A phenylalanine on a loop of FrmB, an S-formylglutathione hydrolase from Clostridium, was the landmark of this binding site. The starting design, an 85-residue helical minibinder, rested its first helix, third helix and tail against it. All structures and outcomes here were computed predictions, and none was measured.

Target: MALIDCNFHSYVLNTKVNVRVVIPTLFDMNKYEKTLDEVYPIKKFKTLYLLHGMFDDYSCWTRHSNVERYAEEKDLALVMTSVQNSFYVDTEYGHNYYTFITEELPRFVRMTFPLSDKKEDNFIGGLSMGGYGALMIALRNPDKFAAAVCLSGAVDALESVDFSNEPPFIKLKAMFGENPEKVNPYKIYSLIENLTKNGLKLPGIYQAIGTEDFLYESNVRFKKYLEEKGISSTYEEGPGGHEWDFWDTYIKKAIEWLNL

Starting binder: SKDDEKADKAIEKLKEMVEKLKKAVEELENSDDDSDDYEERLERMKEKLKESEESVKWFEENGKEKYGKNLARYVPLFALFNFAN

This is the structural model for those sequences.
Amino acid sequence: MALIDCNFHSYVLNTKVNVRVVIPTLFDMNKYEKTLDEVYPIKKFKTLYLLHGMFDDYSCWTRHSNVERYAEEKDLALVMTSVQNSFYVDTEYGHNYYTFITEELPRFVRMTFPLSDKKEDNFIGGLSMGGYGALMIALRNPDKFAAAVCLSGAVDALESVDFSNEPPFIKLKAMFGENPEKVNPYKIYSLIENLTKNGLKLPGIYQAIGTEDFLYESNVRFKKYLEEKGISSTYEEGPGGHEWDFWDTYIKKAIEWLNL
Amino acid sequence: SKDDEKADKAIEKLKEMVEKLKKAVEELENSDDDSDDYEERLERMKEKLKESEESVKWFEENGKEKYGKNLARYVPLFALFNFAN
Repeated sequence: MALIDCNFHSYVLNTKVNVRVVIPTLFDMNKYEKTLDEVYPIKKFKTLYLLHGMFDDYSCWTRHSNVERYAEEKDLALVMTSVQNSFYVDTEYGHNYYTFITEELPRFVRMTFPLSDKKEDNFIGGLSMGGYGALMIALRNPDKFAAAVCLSGAVDALESVDFSNEPPFIKLKAMFGENPEKVNPYKIYSLIENLTKNGLKLPGIYQAIGTEDFLYESNVRFKKYLEEKGISSTYEEGPGGHEWDFWDTYIKKAIEWLNL
Repeated sequence: SKDDEKADKAIEKLKEMVEKLKKAVEELENSDDDSDDYEERLERMKEKLKESEESVKWFEENGKEKYGKNLARYVPLFALFNFAN
């Protein structure tokens, strides 16, 4: 397993950014000996872009979970970076994190590391804000990602935005400015409506939520919406709150669910 | 109503998160933390706690009138932007 921390100057963000990359090089001292060609194959890896939640950064998945080991067991590369609290959107007065994640980051990591550029080999997933981001990005880029993994996802975060100065919406207004139309390109339900209306194939969807999570009801509503639309998806729920024990358990299950 | 029950449940979840923050403030106040930034960190946490308690009270007093059926959707949104990942 190679764990690689990169720092590079992002053209899109016009600042230095951190990217953590996992390249699976199988090492299993307990199973059998391997040749060096088997340990270091000349190939391009399938890749999961793994998104963090609010108040966090590129390091959270490796610091708080066993996702490195789960990815290694499935010959899956990981790409993790930081977007602050941007909700993975291009903001009115901030940085263009949507453009960074969808356009620049894949170009950089594919140039630098042996990662496949085929749709069927690329997946995106995350927790909370990152679960929302994974869904939104996959739905906006159905030609780039085969599947989205949404763990405890903030699926309703941008659906019912009130541009008043009342809680909780004052922070969203700061992100999008005074124009509510700026939110519309990032609304999950509208993205799904447009894909189905245009006869486009949706990415695979894996959704998981804890039964004690404050986002439980919004995730159940999203699941029911997909069912009503006749959209095939995988939904799991179980005991737990908005917490790393849940995310560790379900990222392992999600990686097993991916078509690798 | 069913919508009112969902809103009350959402507010109760938010109160639980605020109670955890209150406990964290008390632990920091009672700690042996001697870092140079202790007083600044404690003051920021106390202000966040105060703002959070005021927001819960605001939702309890005004939320149903302002948002009606949608209150159950908006309380988790506030929690997301202020407490959760």

That phenylalanine was target F214. Binder helix 3 also reached a hydrophobic patch around target F87 and L172, while helix 2 lay along the target loop carrying P168 and F169. Each mutant was made from, and compared with, the incumbent, the best design so far.

## Mutant 1: P76I, F81E

In binder helix 3, P76 grazed target F214 and L215, while F81 nestled against target M54, F87, L172 and M175. The mutant came out far behind in the prediction, with no reliable pose. Burying a charge among hydrophobic residues was the likely cost, although P76I may have contributed.

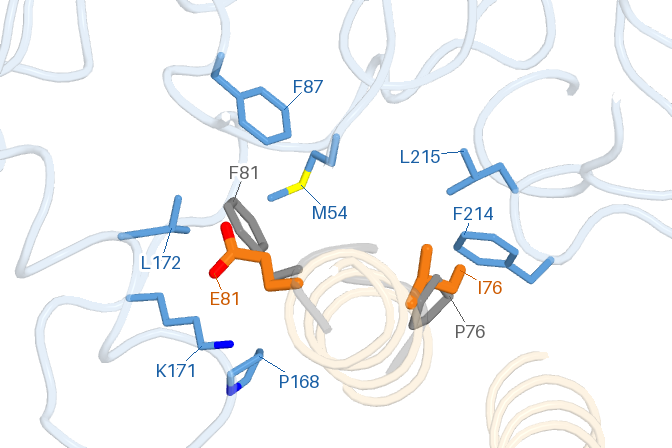
P76I and F81E overlaid on the earlier pose near target F87, L172 and F214, with old side chains gray, new ones orange and target residues blue. Throughout, dashed lines are the polar contacts of just the one model drawn; some don't hold up in repeat predictions, and the text doesn't count them.

## Mutant 2: Y74Q, F81I

Binder Y74, in helix 3, touched target S160 and F169, and F81 occupied the hydrophobic patch. The modelled interface held level, so the incumbent stayed. Q74 kept both neighbours and hydrogen-bonded to the S160 backbone, while I81 retained target L172 and M175. Apparently neither position required a ring.

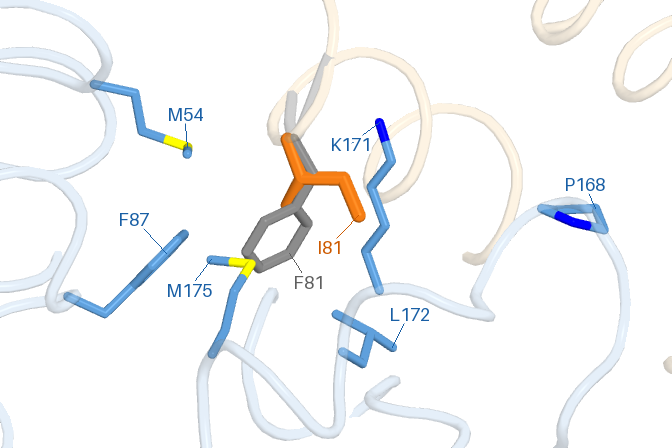
F81I beside target M54, F87, L172 and M175.

## Mutant 3: K66E, P76A

Binder K66, in helix 2, skimmed target D162, S164 and E166, and P76 lay at the edge of target F214. By the model, this mutant was far less likely to bind and could not be placed confidently. Glutamate may have been repelled by the acidic loop, but P76A was not tested alone.

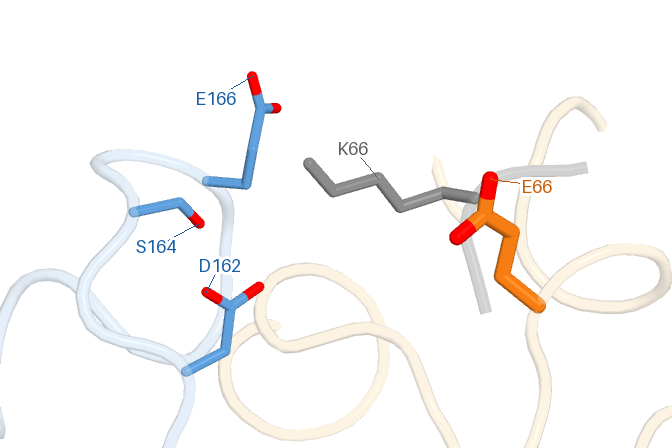
K66E overlaid on the earlier pose near target D162, S164 and E166.

## Mutant 4: F59W, L77H

Binder F59 in helix 2 rested on target P168, and L77 in helix 3 on target A157. The modelled interface deteriorated sharply, leaving no dependable pose. Tryptophan may have been too bulky, or histidine too polar for the leucine's place.

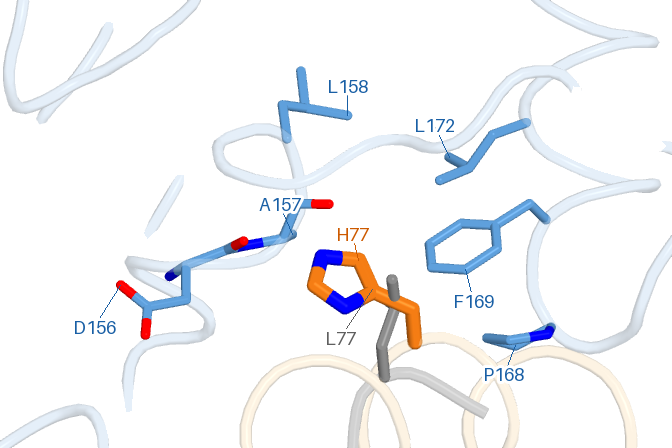
L77H overlaid on the earlier pose near target A157, P168 and L172.

## Mutant 5: F59L, Y74H

These replacements changed the binder side chains lying on target P168 (F59) and on target S160 and F169 (Y74). Together they were predicted to be harmless, but were not kept. L59 lost steady contact, H74 hydrogen-bonded to the target S160 backbone, and binder K66 gained a salt bridge with target D162. Gains and losses perhaps cancelled.

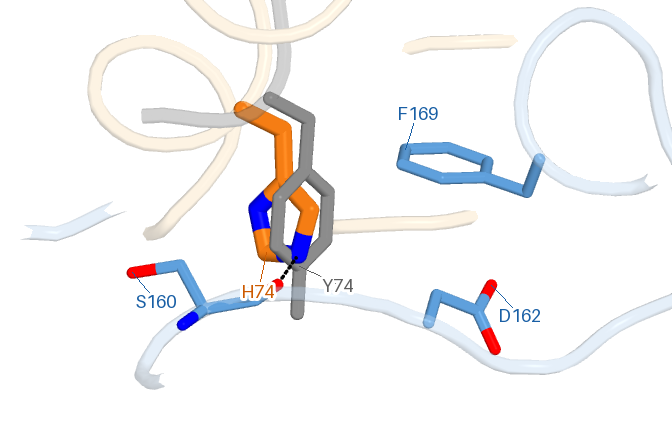
Y74H beside target S160, D162 and F169.

## Mutant 6: Y74F, F78L

Along binder helix 3, Y74 met target S160 and F169, and F78 met target P168. The mutant was predicted to bind more weakly, and its placement was uncertain. Losing either the hydroxyl at 74 or the ring against proline could have been responsible.

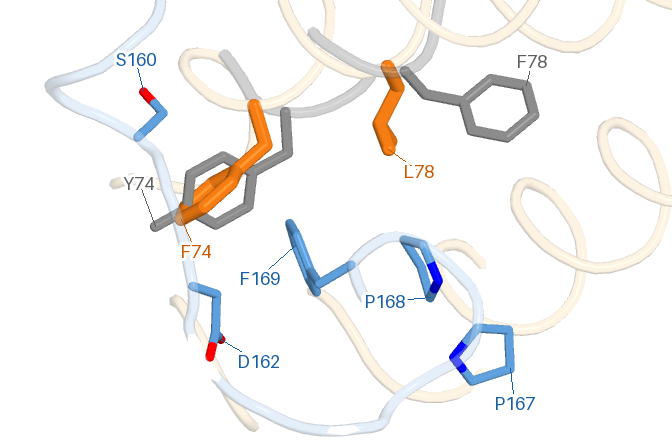
Y74F and F78L near target S160, P168 and F169.

## Mutant 7: F81M, N85H

Binder F81 sat in the hydrophobic patch. The terminal N85 touched target W247 and hydrogen-bonded to target D56 and, through its backbone, S128. The prediction scarcely moved, and the incumbent remained. M81 kept most of the patch, while H85 lost those hydrogen bonds. A new salt bridge from binder K66 to target D162 may have compensated.

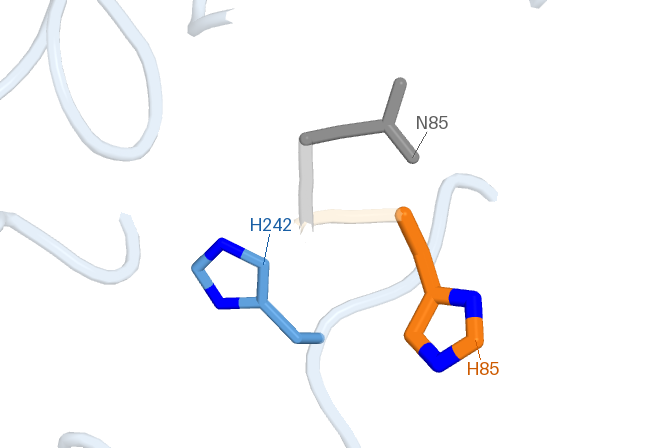
N85H near target H242, with the old binder overlaid on the new pose.

## Mutant 8: P76N, N85Q

Binder P76 only brushed target F214 and L215, whereas N85 engaged target D56, S128 and W247. The modelled interface improved, and both replacements were carried forward. N76 lay against target F214 and hydrogen-bonded to its backbone. Q85 kept the old contacts, touched target G53 and added backbone-to-backbone hydrogen bonds with target M54 and M129. Either replacement, or both, could have seated this end of the binder better.

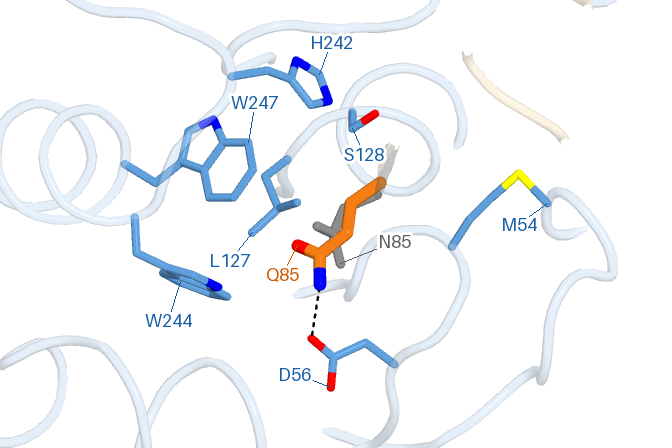
N85Q among target M54, D56, S128 and W247.

## Mutant 9: F59L, K66E

Binder F59 now covered target P168 and F169, while K66 hovered by target D162 and E166. The pair was predicted to be very harmful, and no convincing pose emerged. Since F59L had been tolerated in mutant 5 and K66E also appeared in mutant 3, charge repulsion seemed the likelier cause.

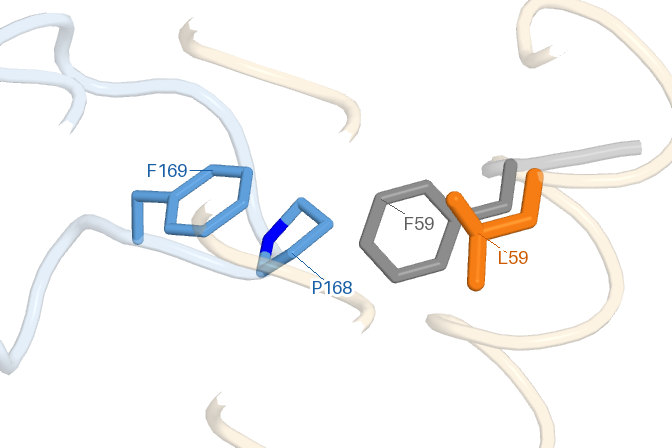
F59L overlaid on the earlier pose beside target P168 and F169.

## Mutant 10: L80E

Binder L80, in helix 3, was tucked against target F87 and F214. With this single replacement, binding became far less likely by the model, which found no trustworthy pose. A carboxylate probably could not repay the cost of shedding water between aromatic rings.

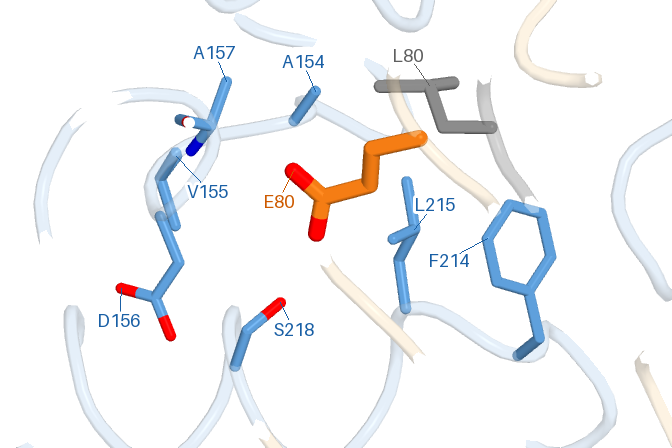
L80E near target A154, D156, F214 and L215.

## Mutant 11: K6R, F59Y

Binder K6, in helix 1, just reached target E217, and F59 lay on target P168 and F169. The prediction was roughly a tie, and neither replacement was kept. R6 met the like-charged target R221 and Y59 loosened its hold on the loop. New helix 3 contacts, including a hydrogen bond from binder Y74 to the target S160 backbone, may have offset this.

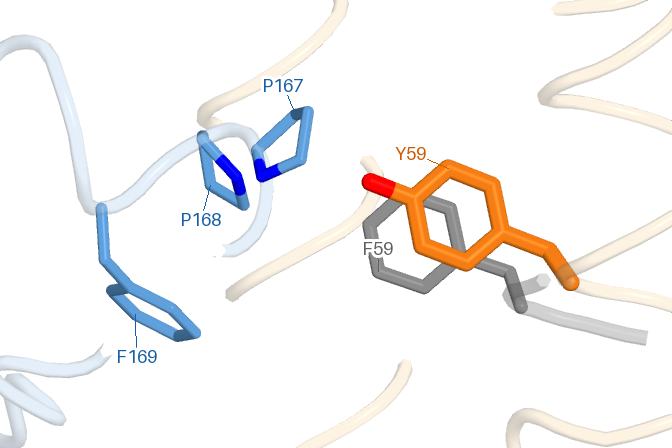
F59Y beside target P167, P168 and F169.

## Mutant 12: K6E

This replacement reversed the charge of binder K6, at the fringe of target E217. The mutant was predicted to bind more tightly and became the incumbent. E6 formed a salt bridge with target R221, and binder K9 and K66 formed others with target E217 and D162, respectively. Better charge pairing apparently outweighed the lost hydrogen bond between binder N76 and target F214.

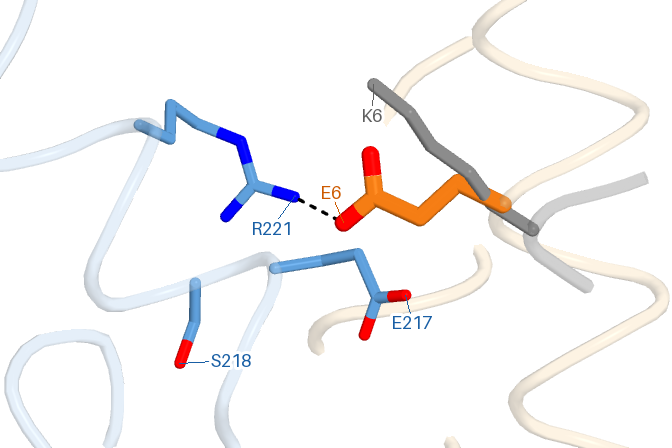
K6E near target E217, S218 and R221.

## Mutant 13: K13Q, F81I

Binder K13, in helix 1, leaned on target F214, while F81 contacted target M54, F87, L172, M175 and F176. This pair came out ahead in the prediction and was carried forward. Q13 still touched F214, and I81 kept all of the patch but F176. Such similar contacts did not explain the gain, and neither replacement could be credited alone.

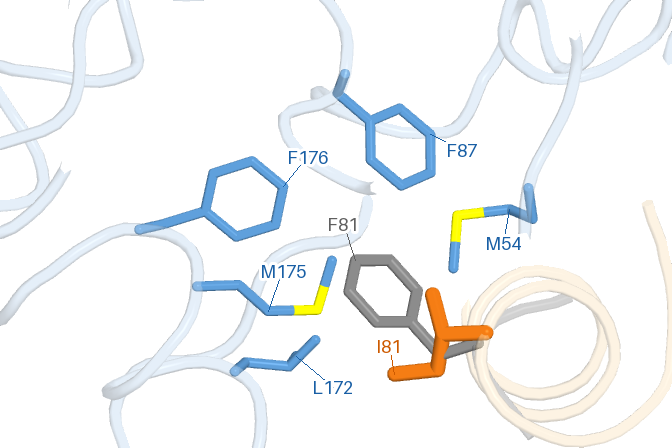
F81I among target M54, F87, L172, M175 and F176.

## Mutant 14: R73K, L80F

Binder R73, in helix 3, formed a salt bridge with target D156 and a backbone hydrogen bond with target S160. L80 touched target M54, F87 and F214. Predicted binding was much weaker. K73 lost both bonds, and although F80 reached further, to target S128, M129, A154 and L215, binder N76 came away from target F214 and L215. Crowding by the ring, the lost bonds or both may have been to blame.

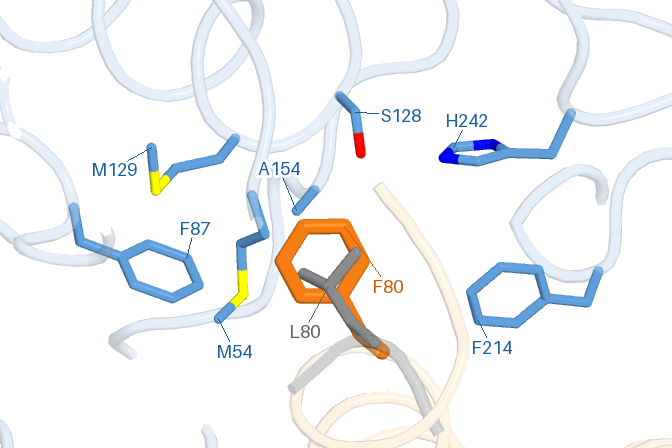
L80F among target M54, F87, S128 and F214.

## Mutant 15: L28F

Binder L28, in helix 1, had no lasting contact with the target. Its replacement was predicted to be harmless but was not adopted. F28 also stayed clear of the target, which probably explained the indifference.

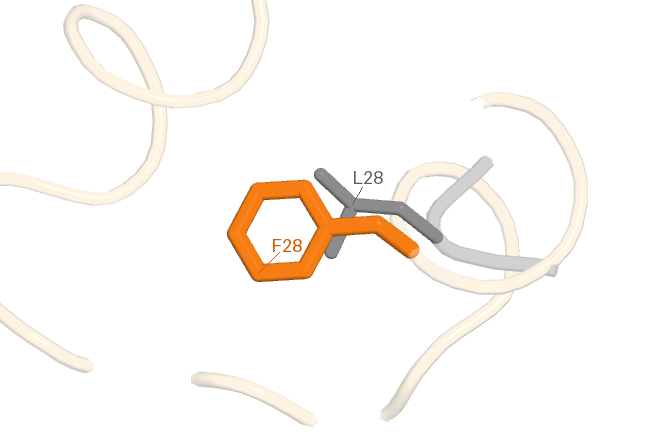
L28F, with no target residue close enough to be drawn.

## Mutant 16: F59Y, Q85E

Binder F59 rested on target P168 and F169, and Q85 hydrogen-bonded to target M54, D56 and S128. The modelled interface deteriorated greatly. Y59 kept only P168, and E85 lost the tail's hydrogen bonds. Because F59Y had been tolerated in mutant 11, and H85 had shed hydrogen bonds without evident cost, a negative charge near target D56 was the leading suspect.

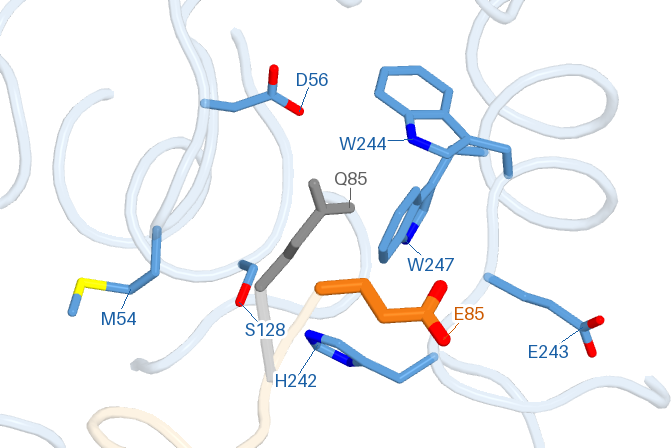
Q85E near target M54, D56, S128 and W247.

## What the predictions favored

Mutant 13 was the best design overall. Carrying K6E, K13Q, P76N, F81I and N85Q, it came out far ahead of the start, with a confidently predicted interface.

Final binder: SKDDEEADKAIEQLKEMVEKLKKAVEELENSDDDSDDYEERLERMKEKLKESEESVKWFEENGKEKYGKNLARYVNLFALINFAQ

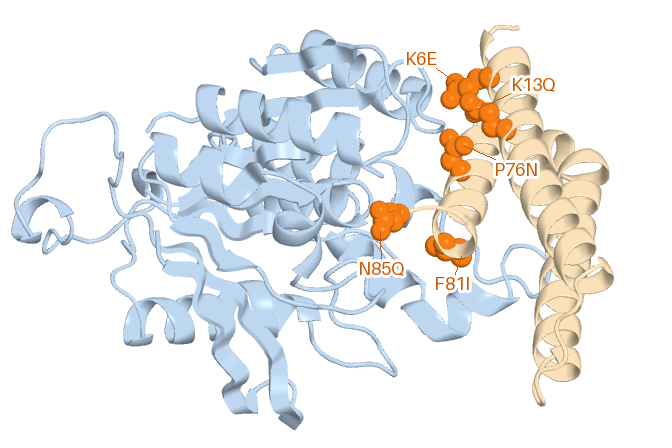
The final complex, with the target pale blue, the binder pale orange and side chains that differ from the start as orange spheres.

The predictions favored a hydrophobic centre on binder helix 3: leucine at 77 against target A157, leucine at 80 against target F87 and F214, and a nonpolar residue at 81, where isoleucine, phenylalanine and methionine all served. Binder Q13, M17, N76, A79 and A84 surrounded target F214, while the aromatic W58, F59 and F78 covered the target loop around P168. Position 74 accepted side chains able to hydrogen-bond.

Around that centre, the model preferred neutral glutamine at binder 85 and complementary charges, pairing binder E6, K9, K66 and R73 with target R221, E217, D162 and D156, respectively. The clearest thing to avoid was glutamate at 80. Paired replacements also argued against glutamate at 66, 81 and 85, and against combining F59W with L77H, Y74F with F78L, or R73K with L80F.